User: The target is a thiol:disulfide interchange protein DsbD N-terminal domain-containing protein from an Acidobacteriota bacterium.

Target sequence: MRSKVCSSLAALLLWTAVSAAQFRGFQAASVLPPPPLRLEAGSEIEVPLVVRIRPGYHMNSNQPREEYLIPTTLSWEAPGLELVRVDYPEAEIVRYDFSEEPLSVYSGEITITTVFRVPAKVPALGEVRGSLRYQACNDKACLAPTSADFQTAVLR

Starting minibinder sequence: MSAQYRFTLEALLQEILANAERDPEARELIEEFRRAIERPSLSREEVLRLVRKYKKFMRREERRRRRQ

The two are predicted to dock like this:
Amino acid sequence: MRSKVCSSLAALLLWTAVSAAQFRGFQAASVLPPPPLRLEAGSEIEVPLVVRIRPGYHMNSNQPREEYLIPTTLSWEAPGLELVRVDYPEAEIVRYDFSEEPLSVYSGEITITTVFRVPAKVPALGEVRGSLRYQACNDKACLAPTSADFQTAVLR
Amino acid sequence: MSAQYRFTLEALLQEILANAERDPEARELIEEFRRAIERPSLSREEVLRLVRKYKKFMRREERRRRRQ
């Protein structure tokens, strides 16, 4: 009986610490940081961002069908690089019981590919940073909009 | 009325509350969202108006955080 009390107390303390950290950092999606970048003068580079969405969740696509829906948007802090475009994947059009209109969504694993142009004078960057803004929902509720921040190194 | 409207406003309200420390404009916006959520029906126009107010509020809060 005394060993059970000690084990229960230790498990409770560990459980509460993990739970508090998860509440502060809970996200329905995560991103895989892109591979390190090599900047060649005058070139274009493609930077893939893999996004993994929790089973049972979806997020609005980059072009949701209704203006009141918060879109998935990738933004960058990469001074000196020209942002040519951000290529979002094809969205799924899904009818949910909670919505009168079909929704344009992402689910599962997707890749968002950014194309940068490197100028003739290569910027002196050690890293680039990005942020994926999204709003995820399951079939019962929507979560608050949030961001998944990331960075990747620039190789010499 | 679409449950999507209510889901949307409830989710945005949680973000407003999380970012609304000592902001008088936040108090008015919180009350507008709460009143809307409690209504038996919501129009698309009302939801759009509130979402636009939310976006403006969040841009202002982001600006404040950068100035720390």
């Amino acid at each position: 009986m005394r060993s059970k009390v000690c084990s229960s107390l230790a498990a409770l303390l560990l459980w509460t610490a993990v739970s508090a950290a998860q509440f502060r950092g809970f996200q329905a999606a995560s991103v895989l940081p892109p591979p390190p970048l090599r900047l060649e003068a005058g070139s274009e580079i493609e930077v893939p961002l893999v996004v993994r969405i929790r089973p049972g969740y979806h997020m609005n696509s980059n072009q949701p069908r209704e203006e009141y829906l918060i879109p998935t948007t990738l933004s960058w802090e990469a001074p000196g690089l020209e942002l040519v475009r951000v290529d979002y994947p094809e969205a799924e059009i899904v009818r949910y019981d909670f919505s009168e209109e079909p929704l344009s969504v992402y689910s599962g694993e997707i890749t968002i590919t950014t194309v940068f142009r490197v100028p003739a004078k290569v910027p002196a960057l050690g890293e680039v940073r990005g942020s994926l803004r999204y709003q995820a929902c399951n079939d019962k509720a929507c979560l608050a909009p949030t961001s998944a921040d990331f960075q990747t190194a620039v190789l010499r | 009325m679409s449950a999507q409207y209510r889901f949307t406003l409830e989710a945005l309200l949680q973000e407003i509350l999380a970012n609304a420390e000592r902001d008088p404009e936040a108090r008015e916006l919180i009350e507008e969202f709460r009143r809307a959520i409690e209504r038996p029906s919501l129009s698309r126009e009302e939801v759009l108006r509130l979402v636009r107010k939310y976006k403006k509020f969040m841009r202002r809060e982001e600006r404040r955080r950068r100035r720390q």

Model: All structures and binding effects discussed here are model predictions, not experimental findings.

User: With the starting design as the reference, how does the binder replacement Ala11Leu look for binding?

Model: Poor; predicted binding deteriorates. In the reference, Ala11 sits on the binder's first helix and rests against target Cys142. With leucine, the model finds no dependable binding arrangement, so there are no new contacts to read. A likely explanation is that the helix runs too close to this target loop to admit a longer side chain.

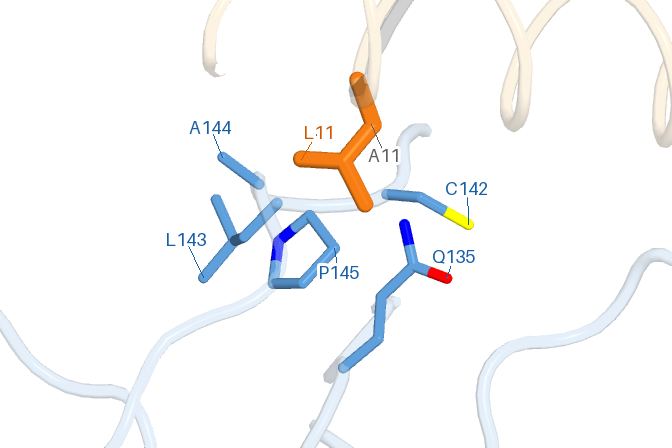
Ala11Leu is laid onto the earlier design's pose near target Gln135 and Cys142 to Pro145, with the old side chain gray, the new one orange and target residues blue. In every panel, a dashed line is a polar contact in that particular model; the text counts only contacts that most of the models share.

User: My colleague thinks the Lys55Gly design binds more poorly than the reference. Is that true?

Model: Yes, the prediction agrees with your colleague. Binder Lys55, on the third helix, only grazes target Glu67 and Ile70, yet the glycine design cannot be placed reliably on the target. Such light contacts hardly explain the loss. Glycine may destabilize the helix, or the positive charge may be useful near the acidic Glu67.

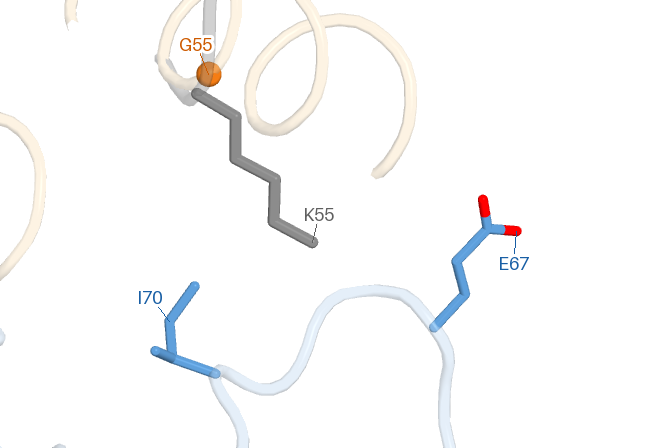
Lys55Gly is shown with target Glu67 and Ile70.

User: Relative to the reference, is Arg52Glu a tighter or a looser binder?

Model: Neither; predicted affinity about matches the reference. Arg52, on the binder's third helix, forms a salt bridge with target Glu67. Glutamate makes no lasting contact with the target, and binder Glu15 also stops packing against target Pro145. Since even a charge reversal is tolerated, this bridge appears to contribute little. The reference keeps its arginine.

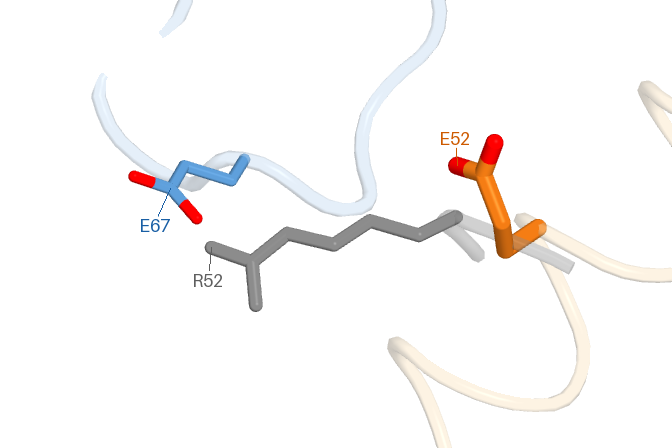
Arg52Glu is shown with target Glu67.

User: How does Ala3Tyr look for binding?

Model: Unfavorable; binding is predicted to weaken. Ala3, near the start of the binder's first helix, lies against target Phe98. An aromatic ring could in principle stack there, but the tyrosine design yields no trustworthy complex. Its broad, rigid ring may be hard to fit beside Phe98.

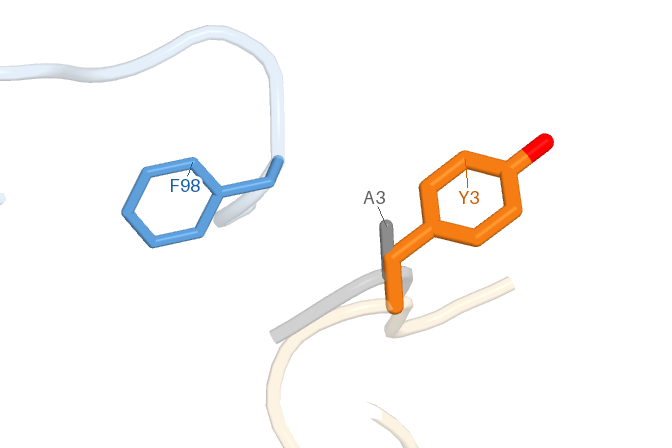
Ala3Tyr is shown with target Phe98.

User: Is my colleague correct that Ala11Ile binds more poorly than the reference?

Model: Yes, predicted binding is far weaker. The alanine's contact with target Cys142 gives way to an uncertain placement of the whole binder. Isoleucine branches right next to the backbone, so it may crowd the target loop even more than leucine does. Both results suggest that space matters more here than added hydrophobic surface.

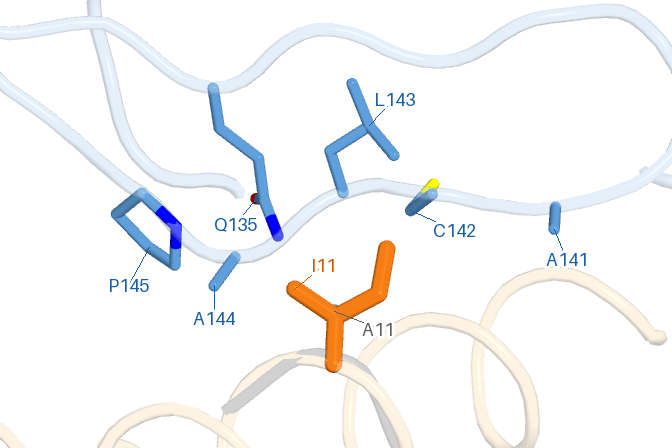
Ala11Ile is laid onto the earlier design's pose near target Gln135 and Ala141 to Pro145.

User: Is Tyr54Trp tighter or looser than the reference?

Model: Looser, according to the model. Tyr54, on the binder's third helix, makes a hydrogen bond to target Arg133, and with tryptophan no convincing bound structure emerges. Tryptophan is larger and lacks the hydroxyl that can accept a hydrogen bond from arginine. Either difference could be responsible.

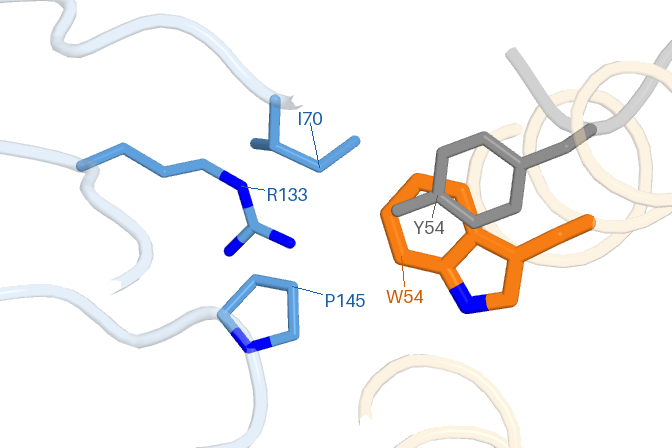
Tyr54Trp is shown with target Ile70, Arg133 and Pro145.

User: What is the outlook for Glu15Met?

Model: Poor; computed binding declines. Glu15, on the binder's first helix, forms a salt bridge with target Arg133 and lies against target Pro145. The methionine design has no well-defined position on the target. Methionine could supply nonpolar contact with a proline but cannot pair with an arginine, which suggests that the negative charge is the valuable feature.

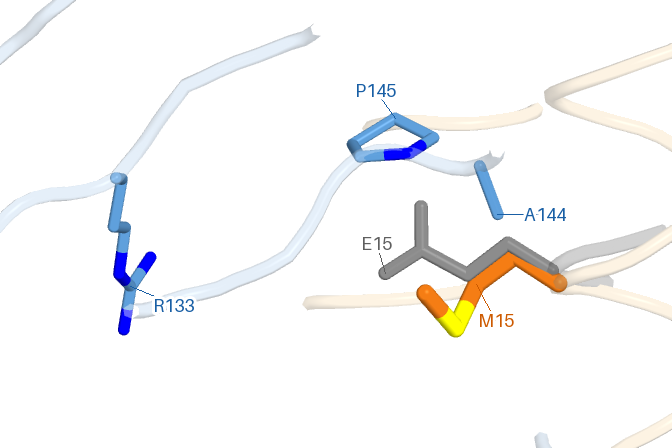
Glu15Met is shown with target Arg133, Ala144 and Pro145.

User: My colleague expects Phe7Met to bind more poorly than the reference. Does it?

Model: No, it is predicted to bind far more strongly, and this design becomes the reference. Phe7, on the binder's first helix, nestles among target Phe98, Lys140, Ala141 and Cys142, and methionine touches the same residues. Nearby, binder Gln4 gains a hydrogen bond to target Tyr68 while losing contact with target Leu69, and binder Thr8 stops packing against Tyr68.

With the partners at position 7 unchanged, the contacts alone do not explain so large a gain. A slender, flexible methionine may fit this site more comfortably than a rigid ring, letting the helix settle differently.

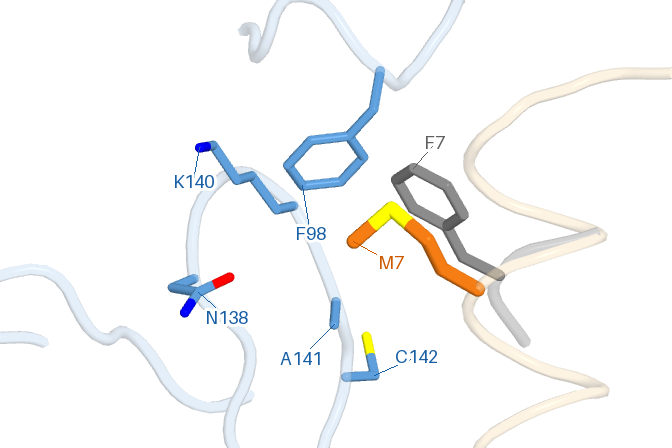
Phe7Met is shown with target Phe98, Asn138, Lys140, Ala141 and Cys142.

User: Relative to the reference, now carrying Met7, is Tyr5Ile tighter or looser?

Model: Looser in the prediction. Tyr5, on the binder's first helix, lies against target Tyr68, and isoleucine keeps that contact. Binder Gln4 picks up contacts with target Leu69 and Leu103, while the bridge from binder Arg52 to target Glu67 disappears. That bridge seemed dispensable earlier, so a likelier cause is that a compact, branched side chain covers Tyr68 less well than an aromatic ring.

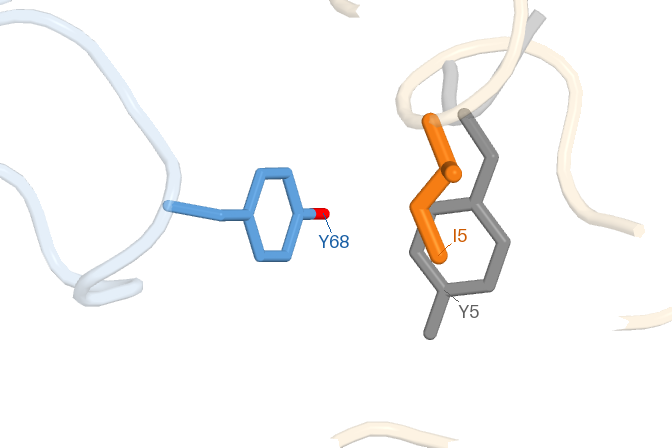
Tyr5Ile is shown with target Tyr68.

User: How does Glu15Lys look for binding?

Model: Very poor; predicted binding falls sharply. The glutamate pairs with target Arg133 and touches target Pro145, whereas the lysine design gives no credible docked structure. Lysine would put a positive charge beside the arginine, plausibly turning attraction into repulsion. Together with the methionine result, this argues for an acidic residue at binder position 15.

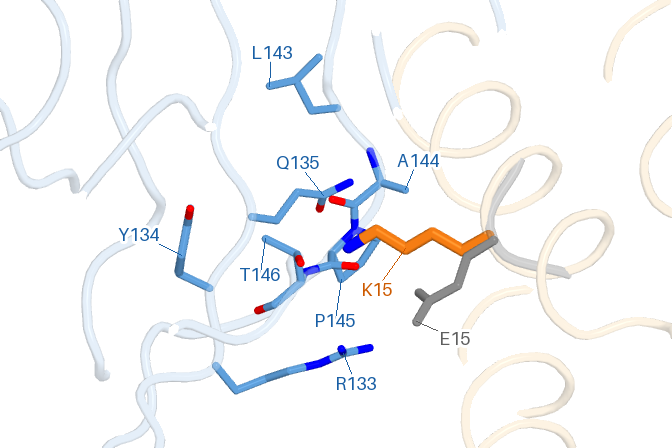
Glu15Lys is laid onto the earlier design's pose near target Arg133 to Gln135 and Leu143 to Thr146.

User: Does Leu48Val bind more poorly than the reference, as my colleague believes?

Model: No, predicted binding is comparable. Leu48, on the binder's third helix, rests on target Glu67 and Tyr68, and valine reaches both with no other contacts changing. A shorter hydrophobic side chain seems sufficient here, but it brings no advantage, so leucine stays.

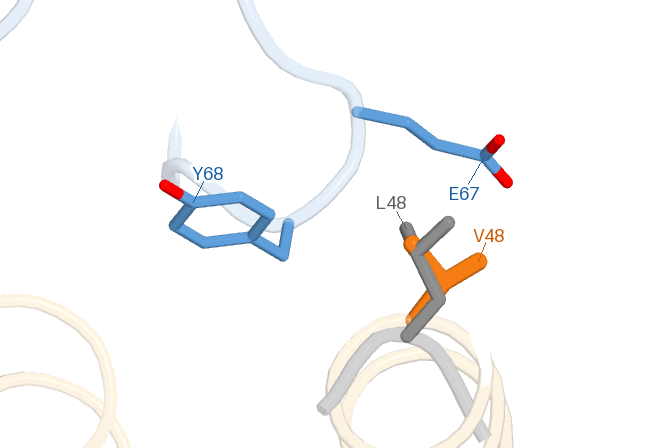
Leu48Val is shown with target Glu67 and Tyr68.

User: Is Ala11Gly a tighter or a looser binder than the reference?

Model: Much tighter, by prediction, so it becomes the reference, carrying both Met7 and Gly11. Where alanine presses on target Cys142, glycine lightly brushes target Gln135, Cys142, Leu143, Ala144 and Pro145. Binder Thr8 gains a backbone hydrogen bond with target Gln135 and again packs against target Tyr68. Binder Gln4 recovers its contact with target Leu69 and gives up its hydrogen bond to Tyr68.

Glycine usually costs a helix some stability, but removing the methyl group probably lets this one lie closer to the target. That reading fits the whole series at position 11, where leucine and isoleucine do worse than alanine and glycine does better.

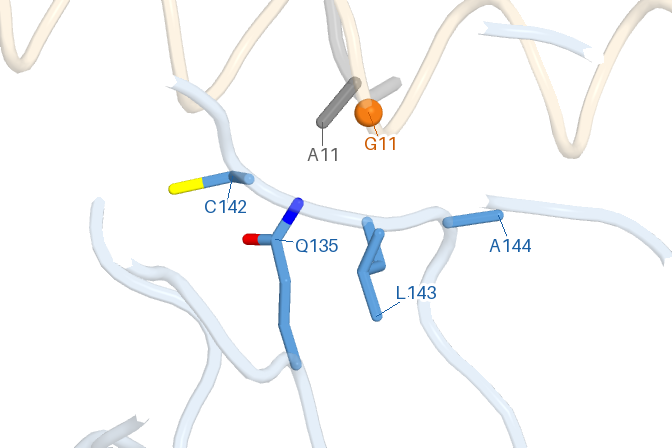
Ala11Gly is shown with target Gln135, Cys142, Leu143 and Ala144.

User: How does Tyr5Trp look against this reference?

Model: Unremarkable, with predicted binding about unchanged. Tryptophan lies against target Tyr68 as tyrosine does, though binder Ala3 loses touch with target Phe98. Taken with the isoleucine result on the previous reference, this suggests that position 5 benefits from an aromatic face, with no reward for a larger one. Tyr5 is retained.

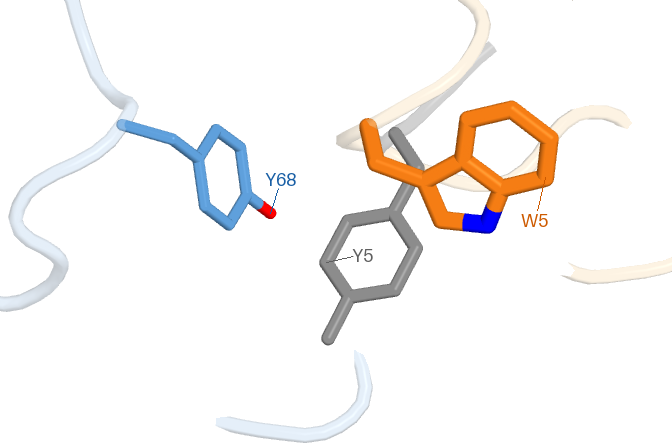
Tyr5Trp is shown with target Tyr68.

User: My colleague suspects that Arg44Lys binds more poorly than the reference. Is that so?

Model: No, the two are expected to bind similarly. Arg44, on the binder's third helix, forms a salt bridge with target Glu66, and lysine preserves it. Either positive group appears to serve, although this exchange does not test whether the bridge itself is needed. The reference keeps Arg44.

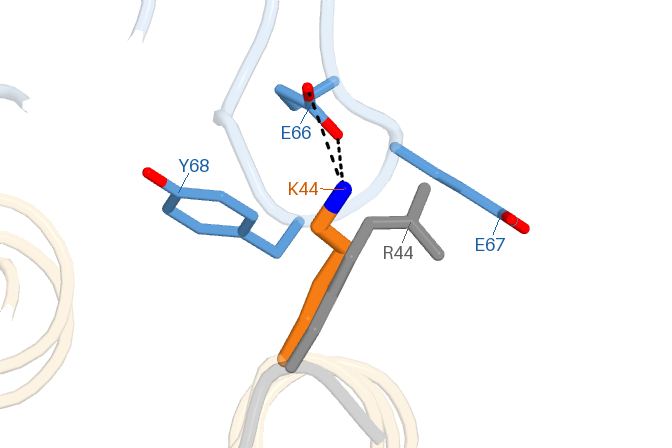
Arg44Lys is shown with target Glu66, Glu67 and Tyr68.

User: Relative to the reference, is Ala3Lys tighter or looser?

Model: Neither; computed affinity is about the same, and Ala3 stays. Like alanine, lysine touches target Phe98. Its flexible chain can probably run past the ring and leave its charge in solvent. The earlier trouble with tyrosine may therefore reflect shape more than length, although that replacement is made in the starting design and the comparison is imperfect.

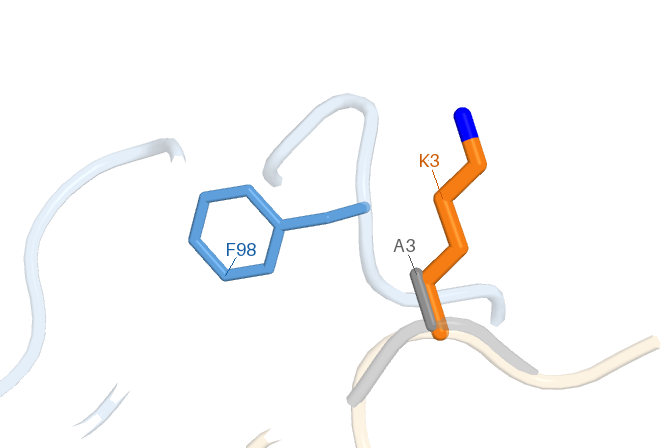
Ala3Lys is shown with target Phe98.

User: How does Gln14Ile look for binding?

Model: Neutral; predicted binding holds about level. Gln14, on the binder's first helix, just skims target Ala144. Isoleucine packs against it more fully, and binder Ala3 gains a backbone-to-backbone hydrogen bond with target Phe98. These additions bring no clear benefit, perhaps because position 14 lies at the rim of the interface, and the replacement is not carried forward.

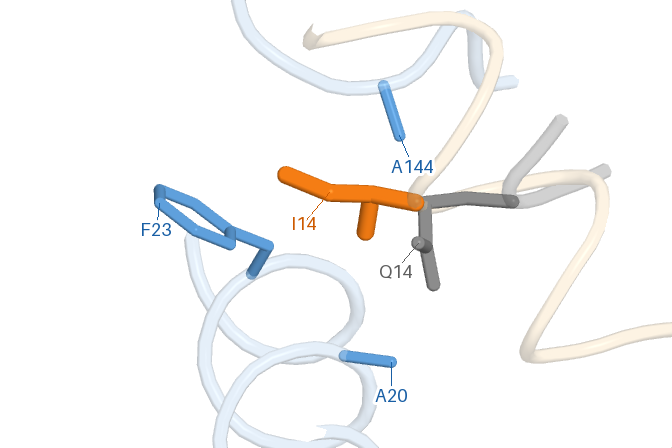
Gln14Ile is shown with target Ala20, Phe23 and Ala144.

User: Which design is best overall?

Model: The one combining Phe7Met and Ala11Gly. It is predicted to bind far better than the starting design, with a confidently modelled interface.

Final sequence: MSAQYRMTLEGLLQEILANAERDPEARELIEEFRRAIERPSLSREEVLRLVRKYKKFMRREERRRRRQ

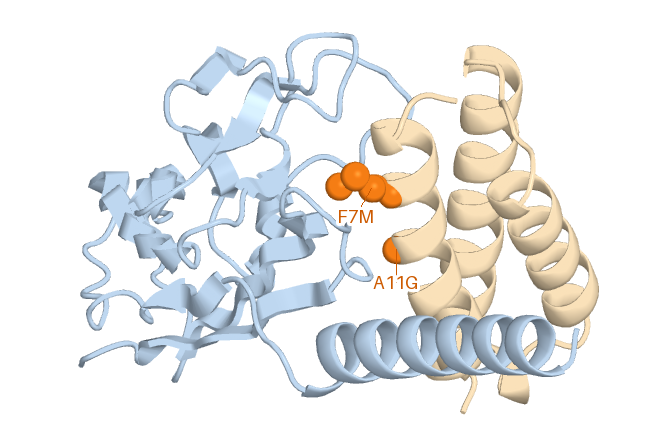
The whole final complex is shown with the target pale blue, the binder pale orange and the side chains that differ from the start as orange spheres.

User: What does this target want from a binder?

Model: The predictions favor a first helix that lies close against the target loop around Cys142. That calls for glycine at binder position 11 and a flexible, hydrophobic methionine at position 7, between that loop and target Phe98. Binder Gln4 and Thr8 add backbone hydrogen bonds with target Phe98 and Gln135, and binder Leu12 covers target Ile70 and Pro145, though none of these three positions is varied.

At target Arg133, the predictions favor an acidic residue at binder position 15 and tyrosine at 54. Around target Tyr68, they favor an aromatic ring at binder position 5, alongside hydrophobic side chains at 47, 48 and 51, with leucine or valine serving at 48. There is more freedom elsewhere in the binder: position 44 accepts arginine or lysine, 52 tolerates charge reversal, 3 takes alanine or lysine, and 14 takes glutamine or isoleucine.

The binder changes to avoid, on these predictions, are bulk at position 11 and loss of the negative charge at 15, especially its reversal. Tyrosine at 3, isoleucine at 5, tryptophan at 54 and glycine at 55 are also disfavored.